Student: The target is a Nudix hydrolase domain-containing protein from Paenibacillus: MIVTLHESGWPEPGMGLKYVVIVMKQGEDWILVRHRERSTWEFAGGHIEAGESPDEAAARELYEETGVEAYKLYPLGVYSVRSEEVPASYGMLYFAAVDKFGPLPPYEMEEIRRFREIPEAVTYPGIYPTLIARVTEYTKQLS

The starting binder is: RRFEEHRARLRELEREAREVTDPARKAALREIAEYGYFAVKFDDSDDPDDREFFERLIKAFESRYRRYREALAQ

Predicted complex (target, then binder):
């Protein structure tokens, strides 16, 4: 998969976003979740529902997938994903600085975990490196 | 029913990726599975564009899986 960050030229009017991804950190730790049917780790996220803004989708997915109670949310820009077989699709990348978690809601995710380093077994290995690099760049500016 | 078959194949790929010790094969299996996982996020959508996008992802998943299997047969 080819992943492109669209920082300088986004948003273009009329471009449809399909999904959000929220890269969550608490201090130096990356926060990932594991779907009950999987053995891989992933960032919170999902598709944007009809009538929902990207910000609304990000807040909803964060709660549903992590049970987070207090956080700061930073939009980092639009990204696209394409391959030889699959046309470009567009999503909004967020960074979330977590202050407080509640209990994990009883939906798709079975476990939430802190990682000092990104685990080897991630659900989207072709997509995540570009997103992680963007968040790493952004968080260096905050410190 | 059709989506259930793809989910079963994803579970098999994930299991194989855990068991394989060769880093290159492990990475290849996870790359194939990525298309399937991406597609699953859209399999319940009523939006026609999402349904078309889902079909493209599933075809990519199947094609890459077949090429992987053919490469192993050599």
């Amino acid at each position: 998969m080819i992943v492109t960050l669209h920082e300088s030229g986004w948003p273009e009017p009329g471009m449809g976003l399909k999904y959000v991804v929220i890269v969550m950190k608490q201090g130096e730790d990356w926060i990932l979740v594991r779907h009950r049917e999987r053995s891989t780790w992933e960032f919170a996220g999902g598709h944007i529902e009809a009538g929902e803004s990207p910000d609304e989708a990000a807040a909803r997915e964060l709660y549903e997938e992590t049970g987070v109670e207090a956080y700061k949310l930073y939009p980092l820009g639009v990204y696209s994903v394409r391959s030889e077989e699959v046309p470009a699709s567009y999503g909004m990348l967020y960074f979330a600085a977590v202050d407080k978690f509640g209990p994990l809601p009883p939906y798709e995710m079975e476990e939430i975990r802190r990682f000092r380093e990104i685990p080897e077994a991630v659900t989207y290995p072709g997509i995540y490196p570009t997103l992680i690099a963007r968040v790493t760049e952004y968080t260096k500016q905050l410190s | 029913r059709r989506f259930e078959e793809h989910r079963a194949r994803l579970r098999e790929l994930e299991r194989e990726a855990r068991e394989v010790t060769d880093p290159a094969r492990k990475a290849a299996l996870r790359e194939i599975a990525e298309y399937g996982y991406f597609a699953v996020k859209f399999d319940d959508s009523d939006d026609p564009d999402d349904r078309e996008f889902f079909e493209r992802l599933i075809k990519a998943f199947e094609s890459r899986y077949r090429r992987y299997r053919e490469a192993l047969a050599q």

Where do they meet?

Tutor: The binder's first helix lies against target R38 to T40. Its second meets M1, Y19 and the stretch from E120 to I127, and its third faces K18 and E85 to S89. All structures and binding effects here are computed estimates, untested by experiment.

Student: Weaker or stronger: the binder with K to V at position 41?

Tutor: Stronger, by prediction, so this becomes the working design. In the second helix, lysine rests against target Y124, whereas valine meets Y19 and H47. A compact hydrophobic group probably suits those rings better than a long, charged one.

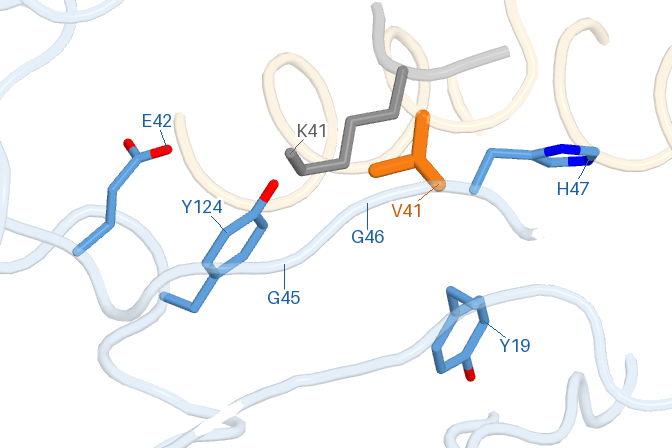
K to V at position 41 near target Y19, H47 and Y124, with the old side chain gray, the new orange and the target blue. The close-ups each come from a single predicted structure, whose polar contacts are dashed; the discussion ignores those that don't recur across predictions.

Student: Is R to L at position 7 deleterious to binding?

Tutor: No, it is predicted to be neutral. This first-helix arginine forms a salt bridge with target E37, while leucine makes no lasting contact. The bridge appears dispensable.

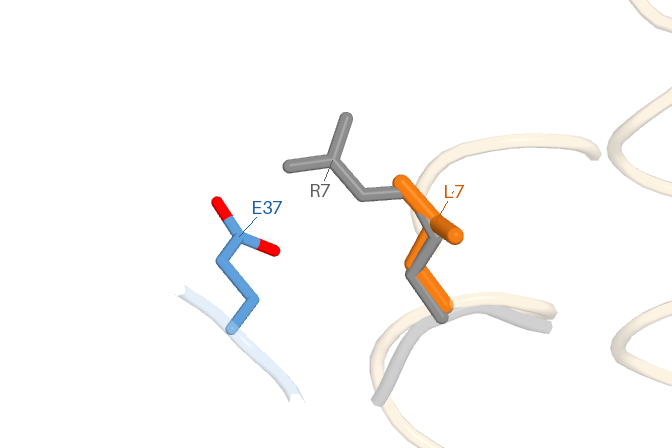
R to L at position 7, beside target E37.

Student: Would a variant with F to L at both positions 38 and 53 beat the working design?

Tutor: Probably not; they are modeled as even. Binder L38 keeps target M1 and Y124 but loses Y19 and V81. In the third helix, L53 keeps P87 and S89 but loses K18 and A88. The smaller hydrophobic groups seem sufficient.

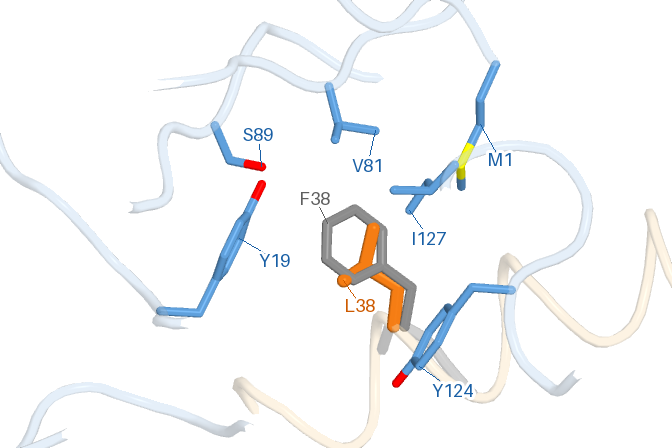
F to L at position 38, near target M1, Y19, V81 and Y124.

Student: Is the binder improved by F to L at position 38 alone?

Tutor: It appears not; predicted binding is similar. Leucine again holds only target M1 and Y124, suggesting that the ring's reach to Y19 and V81 adds little.

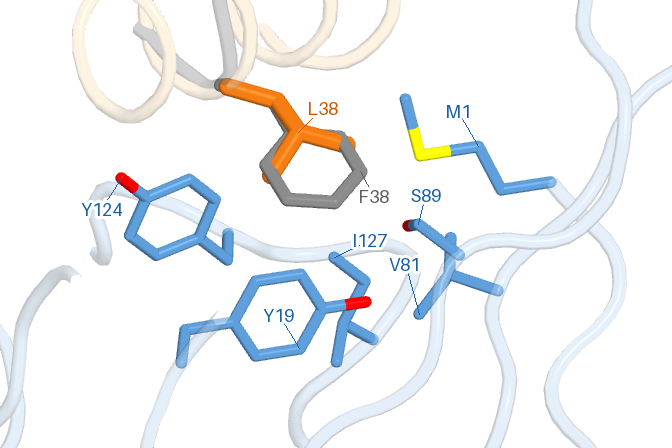
F to L at position 38, with target M1, Y19, V81 and Y124.

Student: Should Y to Q at position 35 be considered a downgrade?

Tutor: Yes, a predicted downgrade. This second-helix tyrosine lies against target M1 and S83, and glutamine retains only M1. The broad ring may cover this surface better than a flexible amide.

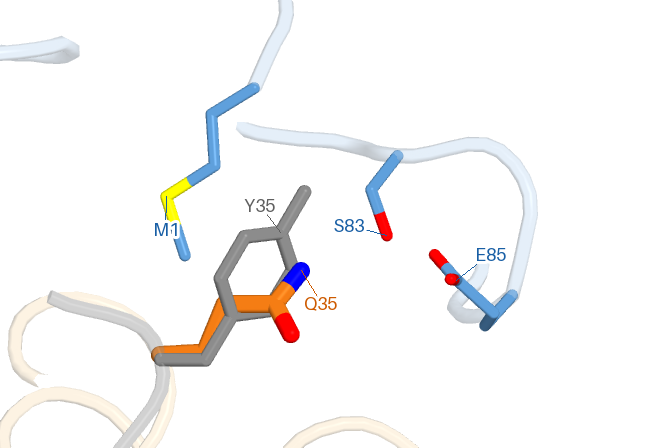
Y to Q at position 35, near target M1 and S83.

Student: Would the binder bind better or worse after R to L at position 69?

Tutor: Neither; it is expected to be similar. Neither side chain engages the target from this spot in the third helix.

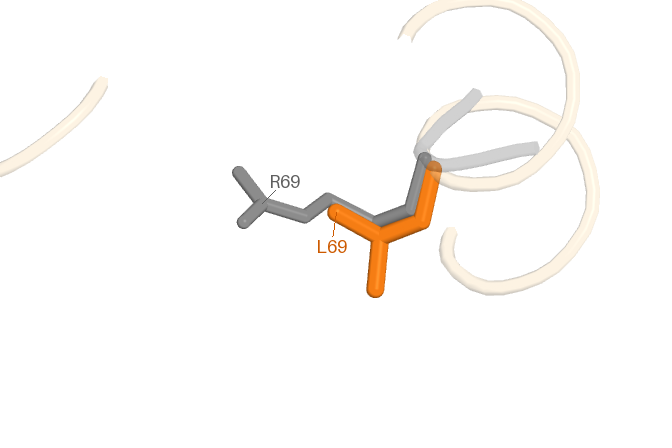
R to L at position 69, with no target residue close enough to draw.

Student: Weaker or stronger with E to I at position 34?

Tutor: Weaker, in the model. This second-helix glutamate accepts hydrogen bonds from the backbone of target G126 and I127. Isoleucine still touches M1, Y124 and P125, but its side chain cannot form those bonds, which likely explains the loss.

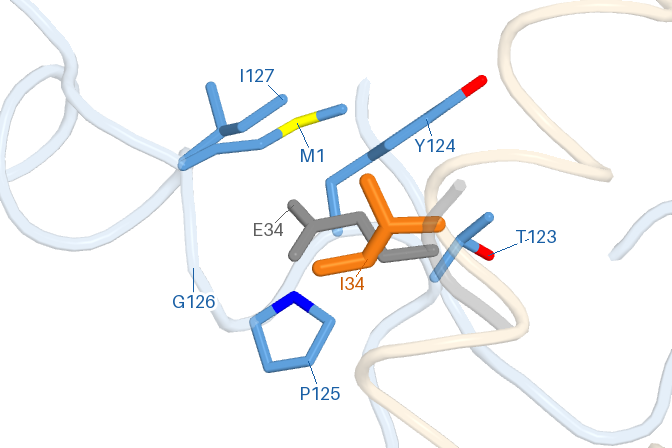
E to I at position 34, beside target M1 and Y124 to I127.

Student: Is F to Y at position 42 deleterious?

Tutor: No, it is computed to be neutral. At this second-helix position, tyrosine keeps target K18 and trades Y19 for H47. Either aromatic ring seems to serve.

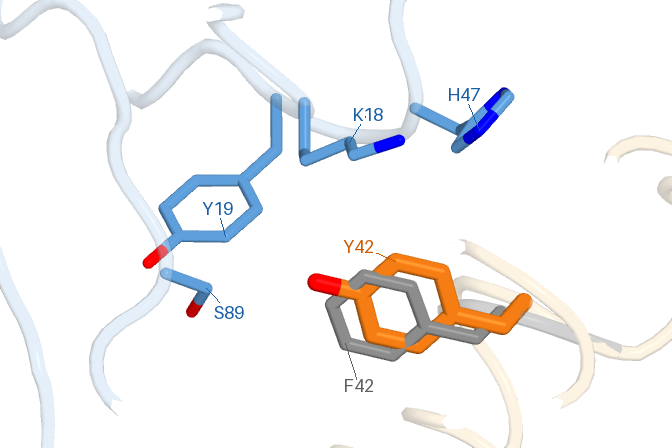
F to Y at position 42, near target K18, Y19 and H47.

Student: Assuming E to K at position 34 were built, would it beat the working design?

Tutor: Probably not; it is predicted to fall far short. The variant has no reliable modeled placement, so its contacts are unknown. Plausibly, a positive amine is a poor match for the backbone NH groups of target G126 and I127.

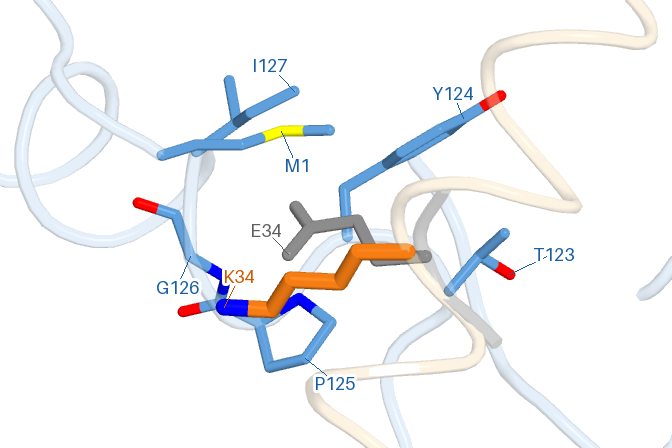
E to K at position 34, laid onto the earlier design's pose near target G126 and I127.

Student: Is the binder improved by F to Q at position 42?

Tutor: It appears not; modeled binding worsens. Phenylalanine sits against target K18 and Y19, while glutamine only grazes them and H47. Since tyrosine is tolerated, the ring seems to matter.

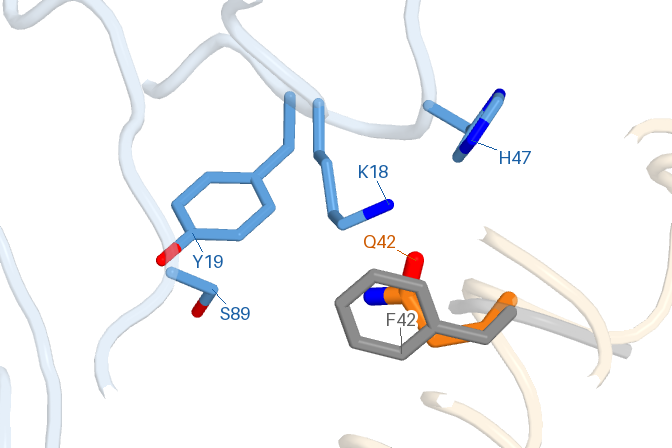
F to Q at position 42, near target K18, Y19 and H47.

Student: Is Y to R at position 37, with V to G at position 41, a downgrade?

Tutor: Yes, a large predicted downgrade. Binder Y37 spans target R38, T123 and Y124; arginine keeps only T123, hydrogen bonding to its backbone. Glycine loses Y19, scarcely reaches H47 and may loosen the helix. Binder E14 also loses bonds to target S39. The replacements' separate shares are unknown.

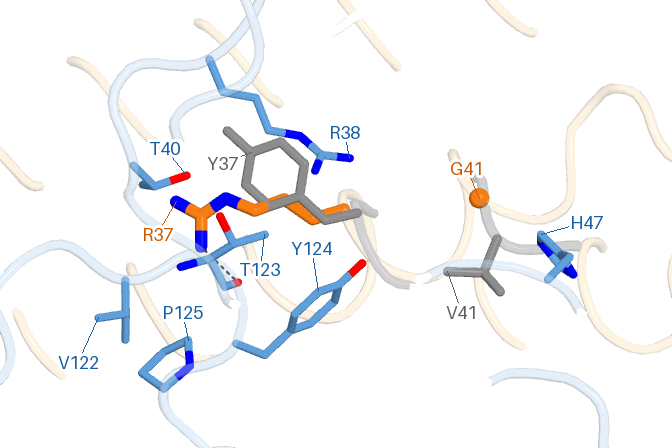
Y to R at position 37 and V to G at position 41, near target R38, H47, T123 and Y124.

Student: Better or worse after F to L at position 38 with K to R at position 59?

Tutor: Neither; the prediction is similar. Leucine again keeps target M1 and Y124, while position 59, in the third helix, stays clear of the target with either residue.

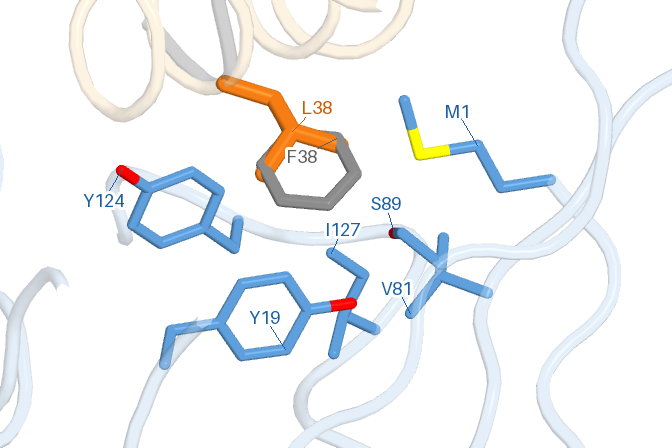
F to L at position 38, near target M1, Y19, V81 and Y124.

Student: Weaker or stronger with F to L at position 53 and E to R at position 62?

Tutor: Stronger, by prediction, and both enter the working design. Leucine keeps target P87 and S89, giving up K18 and A88, while position 62 engages nothing on the target before or after. Elsewhere, binder Y35 gains a hydrogen bond to target S83 and contact with V86, but so do some weaker variants. The contacts leave the gain unexplained, and neither replacement can be credited alone.

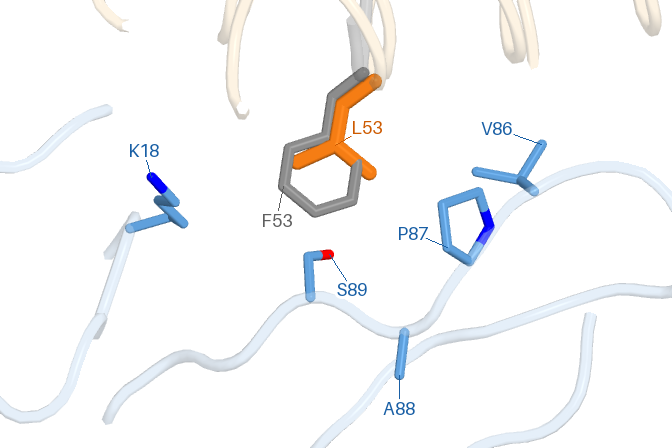
F to L at position 53, near target K18, P87, A88 and S89.

Student: Is D to N at position 50, with L to I at position 57, deleterious?

Tutor: Yes, deleterious in the model. Both lie in the third helix. Aspartate forms a salt bridge with target K18 and a hydrogen bond with H47; asparagine hydrogen bonds only to K18. Isoleucine, like leucine, touches V86. The lost charge is a plausible cause, though isoleucine's lower helix propensity could contribute.

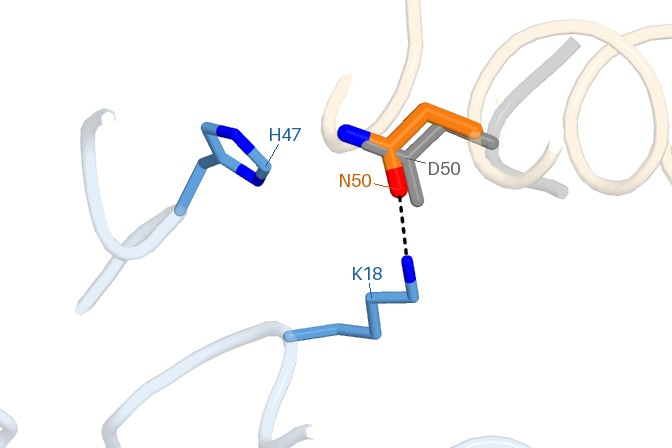
D to N at position 50, near target K18 and H47.

Student: Would E to K at position 34 beat the current working design?

Tutor: Probably not; it is expected to fall short. Here lysine hydrogen bonds to the backbone of target P125, but the bonds to G126 and I127 vanish, as does the salt bridge from binder R30 to target E120. As with isoleucine, losing the acceptor seems costly.

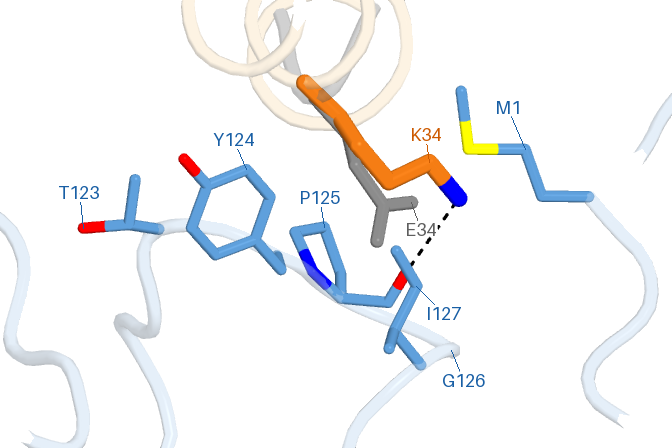
E to K at position 34, beside target P125, G126 and I127.

Student: Is the binder improved by E to N at position 14 with R to D at position 30?

Tutor: It appears not; predicted binding worsens. In the first helix, asparagine keeps a hydrogen bond to target S39 but loses glutamate's hold on its backbone and on R38. In the second, aspartate gives up arginine's salt bridge with E120 and contact with A121, merely brushing P125. Either loss could be responsible.

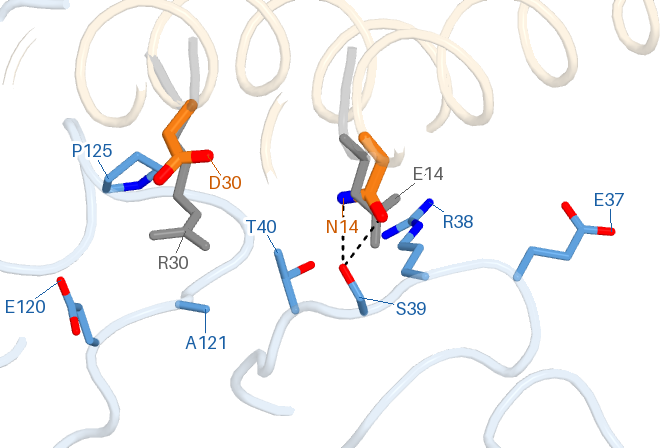
E to N at position 14 and R to D at position 30, near target R38, S39, E120 and A121.

Student: Is G to A at position 36 a downgrade?

Tutor: No, essentially a lateral move in the model. Alanine generally favors helices, but neither residue contacts the target, and no benefit emerges.

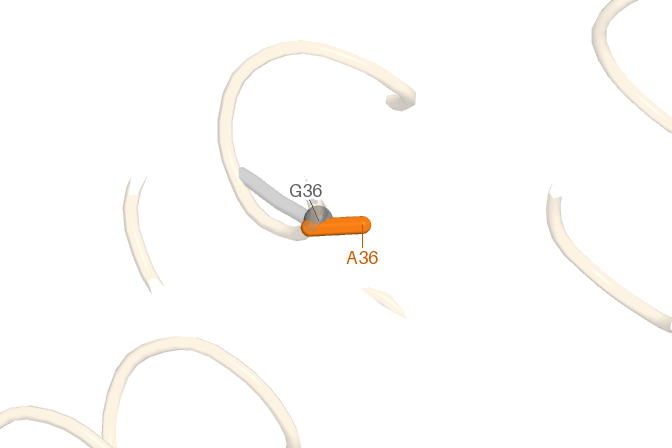
G to A at position 36, with no target residue close enough to draw.

Student: Which design comes out best overall?

Tutor: The one from the steps introducing V41, then L53 with R62, which is predicted to bind better than the start: RRFEEHRARLRELEREAREVTDPARKAALREIAEYGYFAVVFDDSDDPDDRELFERLIKAFRSRYRRYREALAQ

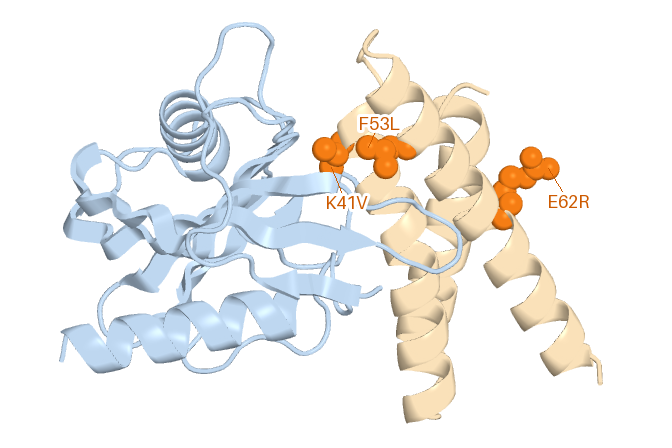
The final complex, with the target pale blue, the binder pale orange and changed side chains as orange spheres.

Student: What does this target want from a binder?

Tutor: The predictions favor a second helix with glutamate at 34 for the backbone of target G126 and I127, tyrosine at 35 over M1 and S83, valine at 41 by H47, and an aromatic ring at 42 by K18. Phenylalanine or leucine serves at 38, and leucine at 53 suits target P87.

On evidence from paired replacements only, they also favor keeping binder Y37 against target Y124, E14 by S39, R30 by E120 and D50 by K18. They disfavor isoleucine or lysine at 34, glutamine at 35 or 42, and arginine at 37 combined with glycine at 41.